How can a small helical protein cover a nonpolar patch while also satisfying the charges around its rim? That is the problem posed by this site on phosphoribosylaminoimidazole-succinocarboxamide synthase, where helices present small and aromatic side chains beside a strand and loop rich in acidic residues.

The target sequence is: MKQKKLLYTGKAKSVYHTDEKGTLIVEFRDDITAFDGGKKDTLKNKGSYNAGVSAFFFSYLEKNGVKTHFLEMQDESRMAVRELSMIPLEVIVRNYAAGSIVRNYPFKEGTPLKPPVIVIDYKDDSRHDPMLNDELIVALKLATPAELKKIKAIALKINTLLSGLLAKQGITLVDFKLEFGRQGTTIYLGDEISMDSMRLWDKKTGESLDKDVYRFNKGDVMATYNRVAARITKPQKPAAAKKKAPVSKKTVKRTR

The starting design, a 94-residue minibinder, is: SQIEDFQRIFERRRRMVRSAREAYPAGTDNNLERRFKRLLRRLRRTIERAQRRFDAIGEGEDPELRETAQEVIILLPFFVVAIEKLLRRVQAAR

Predicted starting complex, target first:
Amino acid sequence: MKQKKLLYTGKAKSVYHTDEKGTLIVEFRDDITAFDGGKKDTLKNKGSYNAGVSAFFFSYLEKNGVKTHFLEMQDESRMAVRELSMIPLEVIVRNYAAGSIVRNYPFKEGTPLKPPVIVIDYKDDSRHDPMLNDELIVALKLATPAELKKIKAIALKINTLLSGLLAKQGITLVDFKLEFGRQGTTIYLGDEISMDSMRLWDKKTGESLDKDVYRFNKGDVMATYNRVAARITKPQKPAAAKKKAPVSKKTVKRTR
Amino acid sequence: SQIEDFQRIFERRRRMVRSAREAYPAGTDNNLERRFKRLLRRLRRTIERAQRRFDAIGEGEDPELRETAQEVIILLPFFVVAIEKLLRRVQAAR
């Protein structure tokens, strides 16, 4: 498939038409932003790391029965995807209290959340992505009750699969954001799963392994992304491949 | 130079992945499946060797070489993802 005209440009990604109907090419750029665009930089290879990690996670999820938009890698920073009608929801799954939930509610950072907490925000930059409850989602006609139930079930399945995978590499999945879209009546996982959309802590040290390194100047964010990408993609011994491990319930301490 | 060696490793594998991607639309025969399995084994061995060479570069030693090697080490595994996706499509189409 061949890249054609630019469809739109976002903060960190550019999206293009293709010569194949119902497909798009997503370019993962080297731009990184935080605080709703208040902090911006360009970091060599950031786009390629996020594209590759997203492709790896999408492939893993597909092997385990989760439908994703991922079709193929065009090169190291360009992903061919199924064109979806995106649902303007940010679906966040939280295993531990961190980020906005600690700022806005009386949680101590690092508190385990059992069962995991799902938070859904309206994807609207001009309104700063306000939190939605189920009734507002339905009233705004963003999703039907049946679709919302399915999205939450898929998000929890993804949480179990990714938490288990990351735990084998000594990484705690703290929270992450998902976006979903439709093709006909079918719901697909879209957007990305990367260090830009996840909060990850080193299980032994509690060190941030994600975009928080950039947000809060905790160190070399690209060295961090490098280390995480290498860990995630490292081959596993095949002897234990028949079963997925349960998500680790070990408490991870955070100082923020 | 060692910088050129890492760059050649990356470009050679990039070309192999591109060639595999171009071959896939033609069909779903047993030869294509075997070709992709052999390519995956070669990619994985390349990644292991490149990782060992990177690990031998001490922190703070030759910053330019370390940076180039690190870029290659991060990106090579993603070629495995690309080929595994093609292999699954060949197997599913049988």

Binder helix 3 lays Ile74, Leu75, Phe78, Val81 and Ala82 across the patch, while helix 1 reaches the edge formed by target residues Glu72 to Glu76. Each round edits the binder's running best and is compared with it. All structures and effects come from computational modelling and scoring of the interface, with nothing measured experimentally.

Problem. What does I74V, in helix 3, do to the starting design?

Solution. It comes out far ahead in the prediction and becomes the running best. Valine keeps isoleucine's packing against target Tyr49 and Asn226 and adds Ala229. Binder Phe78 also reaches that alanine, and binder Gln70 gains a hydrogen bond to target Asn226. Valine is branched like isoleucine but one carbon smaller, which may let the helix settle closer.

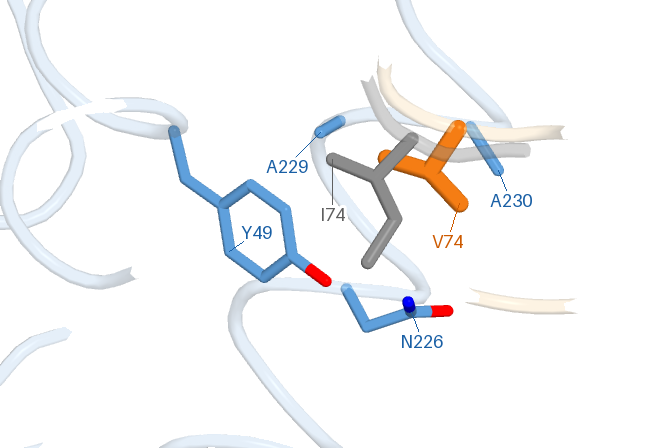
I74V is shown with target Tyr49, Asn226, Ala229 and Ala230, with the old side chain gray, the new one orange and the target's residues blue. Only one of the repeated predictions is pictured each time, with dashes for its possible hydrogen bonds; the text goes by what most predictions agree on, which may be fewer bonds.

Problem. How does P77R fare, one turn along the same helix?

Solution. The edit is predicted to be beneficial and is carried forward. Proline rests only against target Thr233. Arginine lies along target Thr233 and Lys234 and hydrogen-bonds to Thr233 and the backbone of Ala230. Nearby contacts shift: binder Glu67 gains a backbone hydrogen bond with target Asn226, while binder Glu71 loses its salt bridge to target Lys44. The gain could reflect arginine's reach and hydrogen bond donors, the removal of a helix-distorting proline, or both.

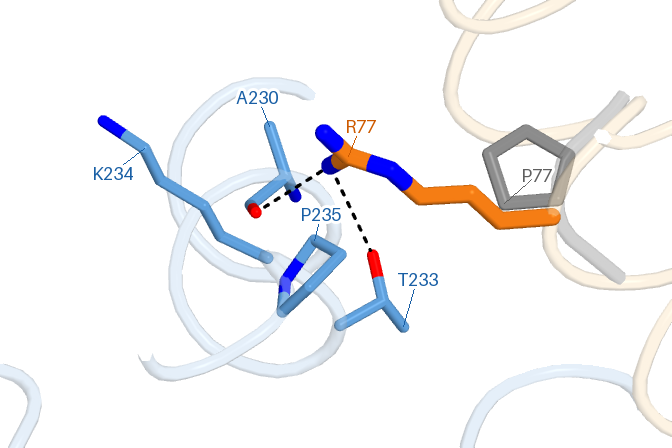
P77R appears beside target Ala230, Thr233, Lys234 and Pro235.

Problem. What follows from R21S/Q70H, which alters helices 1 and 3 together?

Solution. The pair comes out far behind in the prediction and is dropped. Binder Arg21 packs against target Gln74 and bonds to its backbone, whereas Ser21 hydrogen-bonds to target Met1, Glu72 and Gln74. Binder His70 trades glutamine's packing against target Asn226 and Ala230 for a hydrogen bond to Asn226. The bonds from binder Glu67 to target Asn226 and from binder Arg77 to target Thr233 disappear. Disturbing helix 3 may outweigh the new polar contacts, but neither edit can be blamed alone.

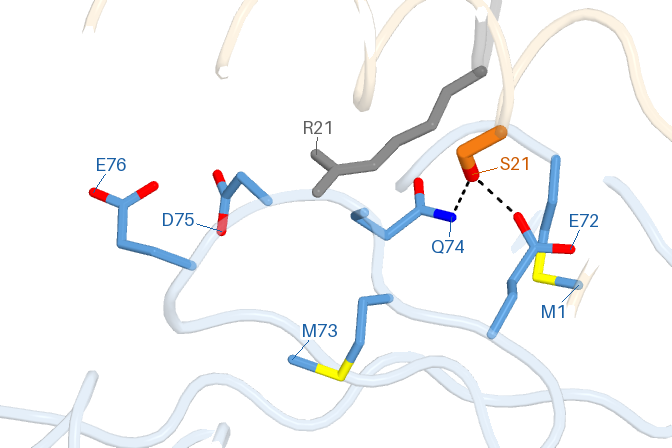
R21S is drawn with target Met1 and the stretch from Glu72 to Glu76.

Problem. Does a positive charge late in helix 3, introduced by L86R, matter?

Solution. It is predicted to be neutral, so leucine stays. Packing against target Glu72 becomes a salt bridge with the same residue. The charges are complementary, but the cost of drawing them out of water may cancel their attraction.

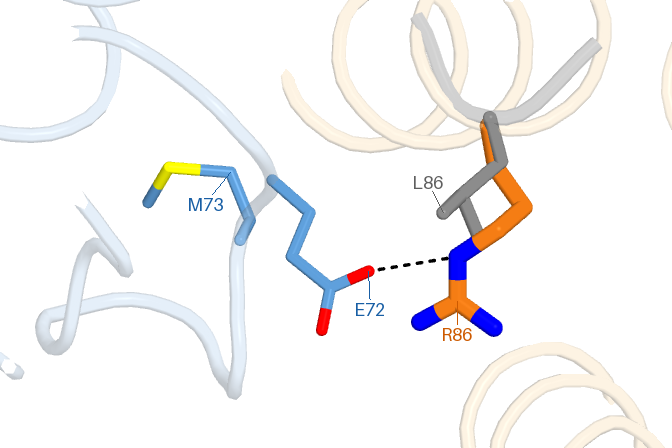
L86R is shown near target Glu72 and Met73.

Problem. What is the effect of R21Q in helix 1?

Solution. It comes out level in the prediction and is not kept. Arginine's contacts with target Gln74 give way to a hydrogen bond to the backbone of target Met73, and binder Arg18 gains a salt bridge with target Glu76. Arginine thus seems dispensable here. That casts suspicion on Q70H in the earlier pair, although serine need not behave like glutamine.

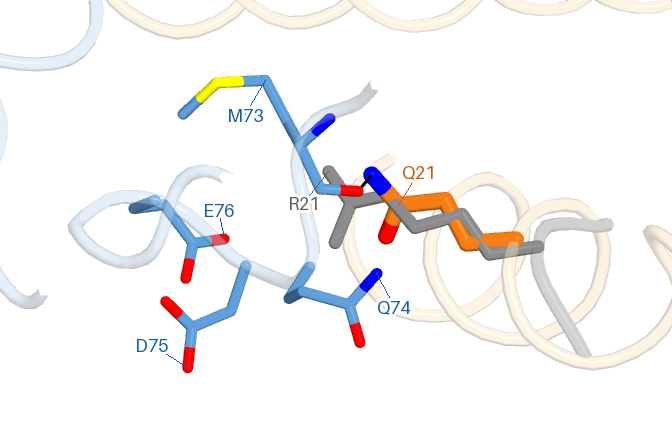
R21Q appears with target Met73, Gln74, Asp75 and Glu76.

Problem. How does the design respond to F10L/R14K, earlier in helix 1?

Solution. The pair is predicted to be tolerated, without gain, and the running best stands. Neither phenylalanine nor leucine at binder position 10 holds a lasting contact. Binder Lys14 reproduces arginine's packing and salt bridge with target Glu76, suggesting that either positive side chain serves.

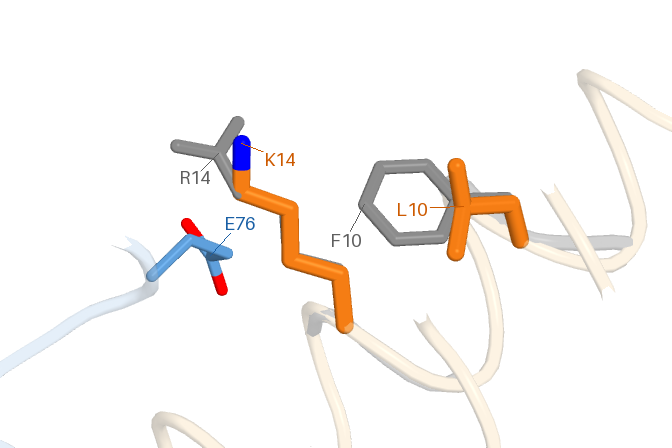
F10L/R14K is shown with target Glu76.

Problem. What happens with P25A/L75R, in helices 1 and 3 respectively?

Solution. This design is superior by the score and becomes the running best. Binder Leu75, which began against target Tyr49, has no persistent contact by this round, and arginine in its place forms a salt bridge with target Glu76. Binder Ala25 just grazes target Met1, where proline had no stable partner. Some contacts lapse, including the packing of binder Arg14 against target Glu76. The new charge pair is a plausible cause, but alanine also suits a helix better than proline, and the two edits are not tested separately.

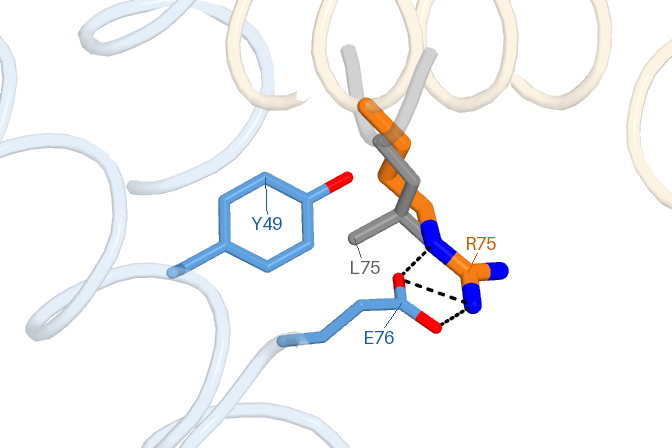
L75R is drawn with target Tyr49 and Glu76.

Problem. Does removing a negative charge from helix 3 with E71T change the ranking?

Solution. The edit is predicted to be neutral and is set aside. Glutamate only brushes target Tyr49 and Asn226, while threonine hydrogen-bonds to Asn226. Binder Glu67 loses its backbone bond with that same asparagine, so one bond may simply replace another.

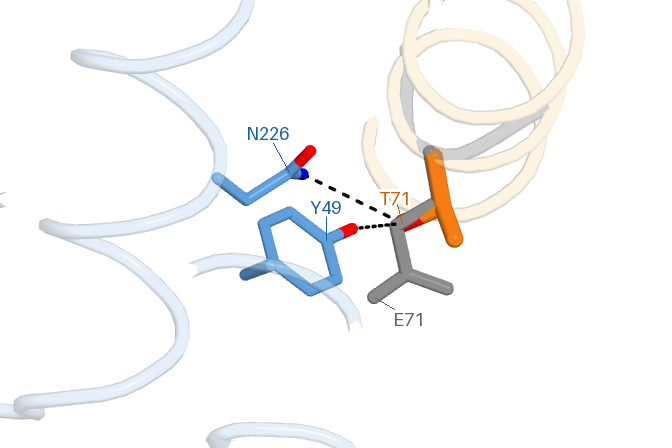
E71T appears beside target Tyr49 and Asn226.

Problem. What comes of adding a positive charge to helix 1 with S19R?

Solution. The result is equivalent by the score, and serine remains. Neither side chain engages the target consistently, so the added charge apparently has no partner.

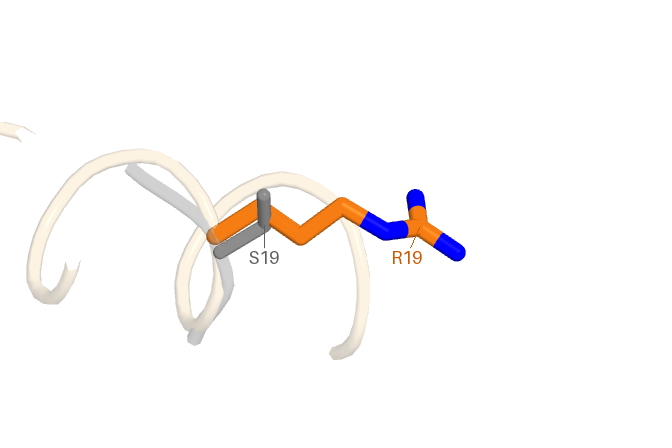
S19R is shown with no target residue close enough to be drawn.

Problem. How does F10L/R14K fare in helix 1 now that the running best carries Ala25 and Arg75?

Solution. The pair is again predicted to be tolerated, with no advantage, and is not kept. Binder Leu10 gives up phenylalanine's faint contact with target Glu76, while binder Lys14 maintains arginine's salt bridge to that residue. Keeping the charge pair appears to be enough in both backgrounds.

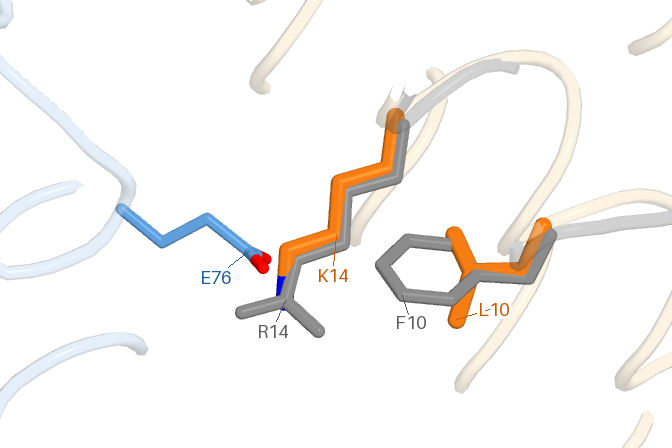
F10L/R14K is drawn beside target Glu76.

Problem. How does G58M, in a binder loop, compare?

Solution. It comes out about even in the prediction and is not adopted. Methionine offers much more nonpolar surface than glycine, but neither maintains contact with the target, which probably leaves that surface unused.

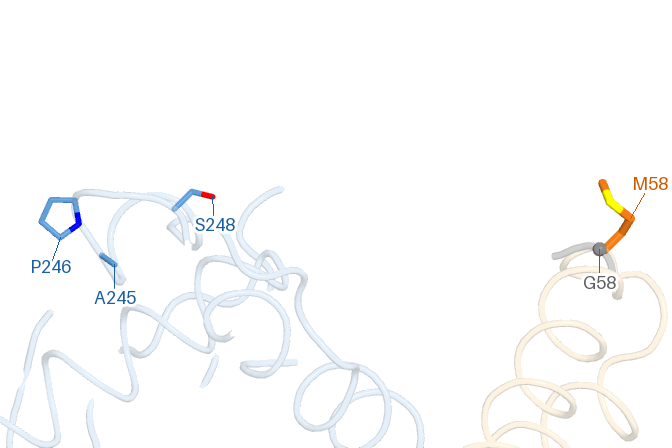
G58M is shown with target Ala245, Pro246 and Ser248.

Problem. What does Y24F/V81T do, removing a hydroxyl from helix 1 and adding one to helix 3?

Solution. Together the edits are predicted to be tolerated, leaving the running best unchanged. Either ring at binder position 24 only skims target Glu72. Binder Val81 sits against target Ala55 and Phe56, and threonine keeps only Ala55. Its similar shape may preserve enough of the fit.

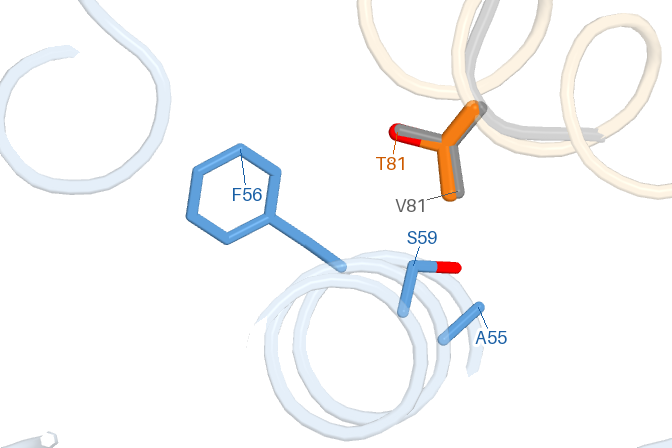
V81T is drawn with target Ala55, Phe56 and Ser59.

Problem. How does a more polar ring in helix 3, from F79H, fare?

Solution. It is predicted to be neutral, and phenylalanine is retained. Both rings lie against target Glu76, and histidine forms no salt bridge there. A flat side chain of either polarity seems adequate.

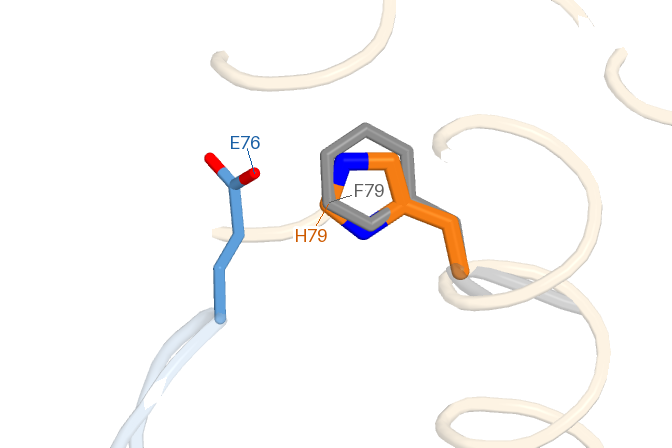
F79H appears next to target Glu76.

Problem. Does the choice of positive residue matter in K85R, on helix 3?

Solution. The two designs are comparable by the score, so lysine stays. Arginine preserves the salt bridge with target Glu62 and the packing against Phe70 and Leu71. It also reaches target Glu72 but gives up lysine's hydrogen bond to the Phe70 backbone. Elsewhere, binder Tyr24 gains a bond to target Glu72 as binder Arg88 loses one to target Ser59. These exchanges appear to balance.

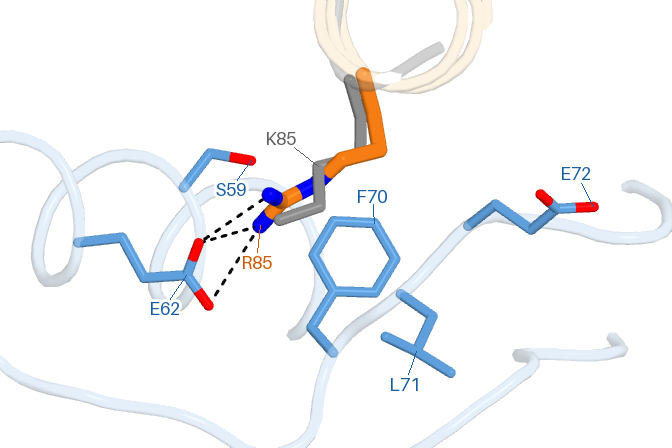
K85R is shown among target Ser59, Glu62, Phe70, Leu71 and Glu72.

Problem. What results from F10Y/L86M, in helices 1 and 3?

Solution. The pair comes out level in the prediction and is not carried forward. Binder Tyr10 turns a marginal contact with target Glu76 into a hydrogen bond, while Met86 meets target Glu72 more lightly than leucine does. Binder Arg75 exchanges its salt bridge for hydrogen bonds to target Asn45 and Ser48, and binder Val74 leaves target Tyr49. The salt bridge from Arg75 therefore looks replaceable.

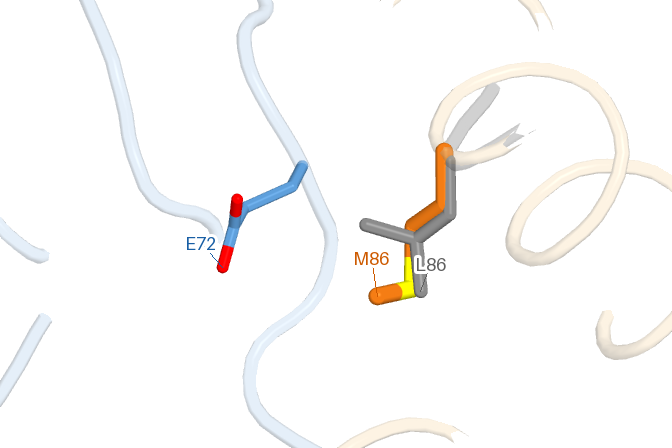
L86M is drawn beside target Glu72.

Problem. What if K85N puts a short, uncharged side chain on helix 3?

Solution. The edit is predicted to be neutral, and the running best holds. Asparagine loses the salt bridge with target Glu62, still touches Phe70, and bonds to the backbone of Leu71 instead of Phe70. As with K85R, binder Tyr24 gains a hydrogen bond and binder Arg88 loses one. Since lysine, arginine and asparagine rank alike, charge seems optional here.

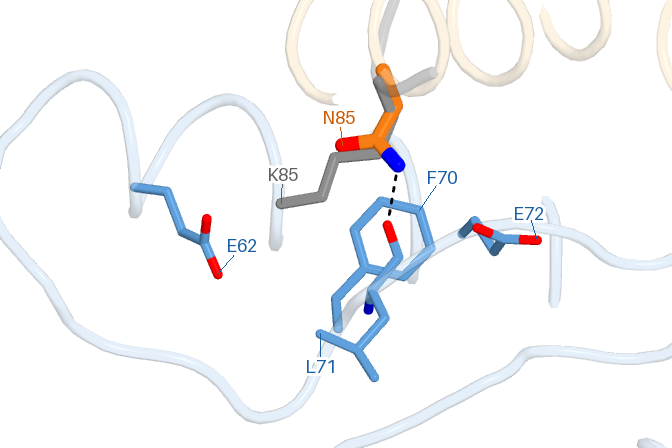
K85N appears with target Glu62, Phe70, Leu71 and Glu72.

The best design overall carries P25A/I74V/L75R/P77R. It is far superior to the start by the score, and its interface is predicted with confidence.

Its sequence is: SQIEDFQRIFERRRRMVRSAREAYAAGTDNNLERRFKRLLRRLRRTIERAQRRFDAIGEGEDPELRETAQEVIVRLRFFVVAIEKLLRRVQAAR

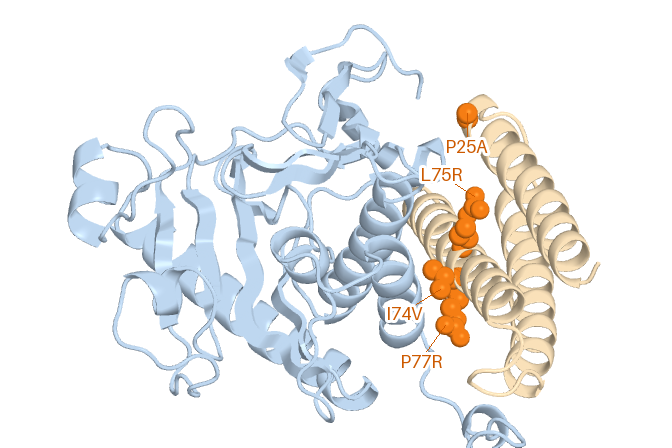
The whole complex shows the target in pale blue and the binder in pale orange, with the side chains of P25A/I74V/L75R/P77R as orange spheres.

For this target, the predictions favor a helix with a compact nonpolar face. Binder Val74 fits against target Tyr49, Ala229 and Ala230 and is strongly preferred to isoleucine. Binder Phe78 covers target Tyr49, Gly52 and Val53, and binder Ala82 meets target Met73, though neither binder position is varied. A small branched side chain at binder position 81 completes the face.

At the rim, they favor arginine over proline at binder position 77, within reach of target Ala230 and Thr233, and binder Arg75 together with Ala25. Positive side chains at binder positions 14 and 89 pair with target Glu76 and Glu72, while position 85 accepts several polar residues. Extra charge or bulk away from the interface brings no predicted benefit, nor does merely trading one rim contact for another. The combination to avoid is binder Ser21 with His70, which in the model weakens the network of contacts that helix 3 makes along target Asn226, Ala230 and Thr233.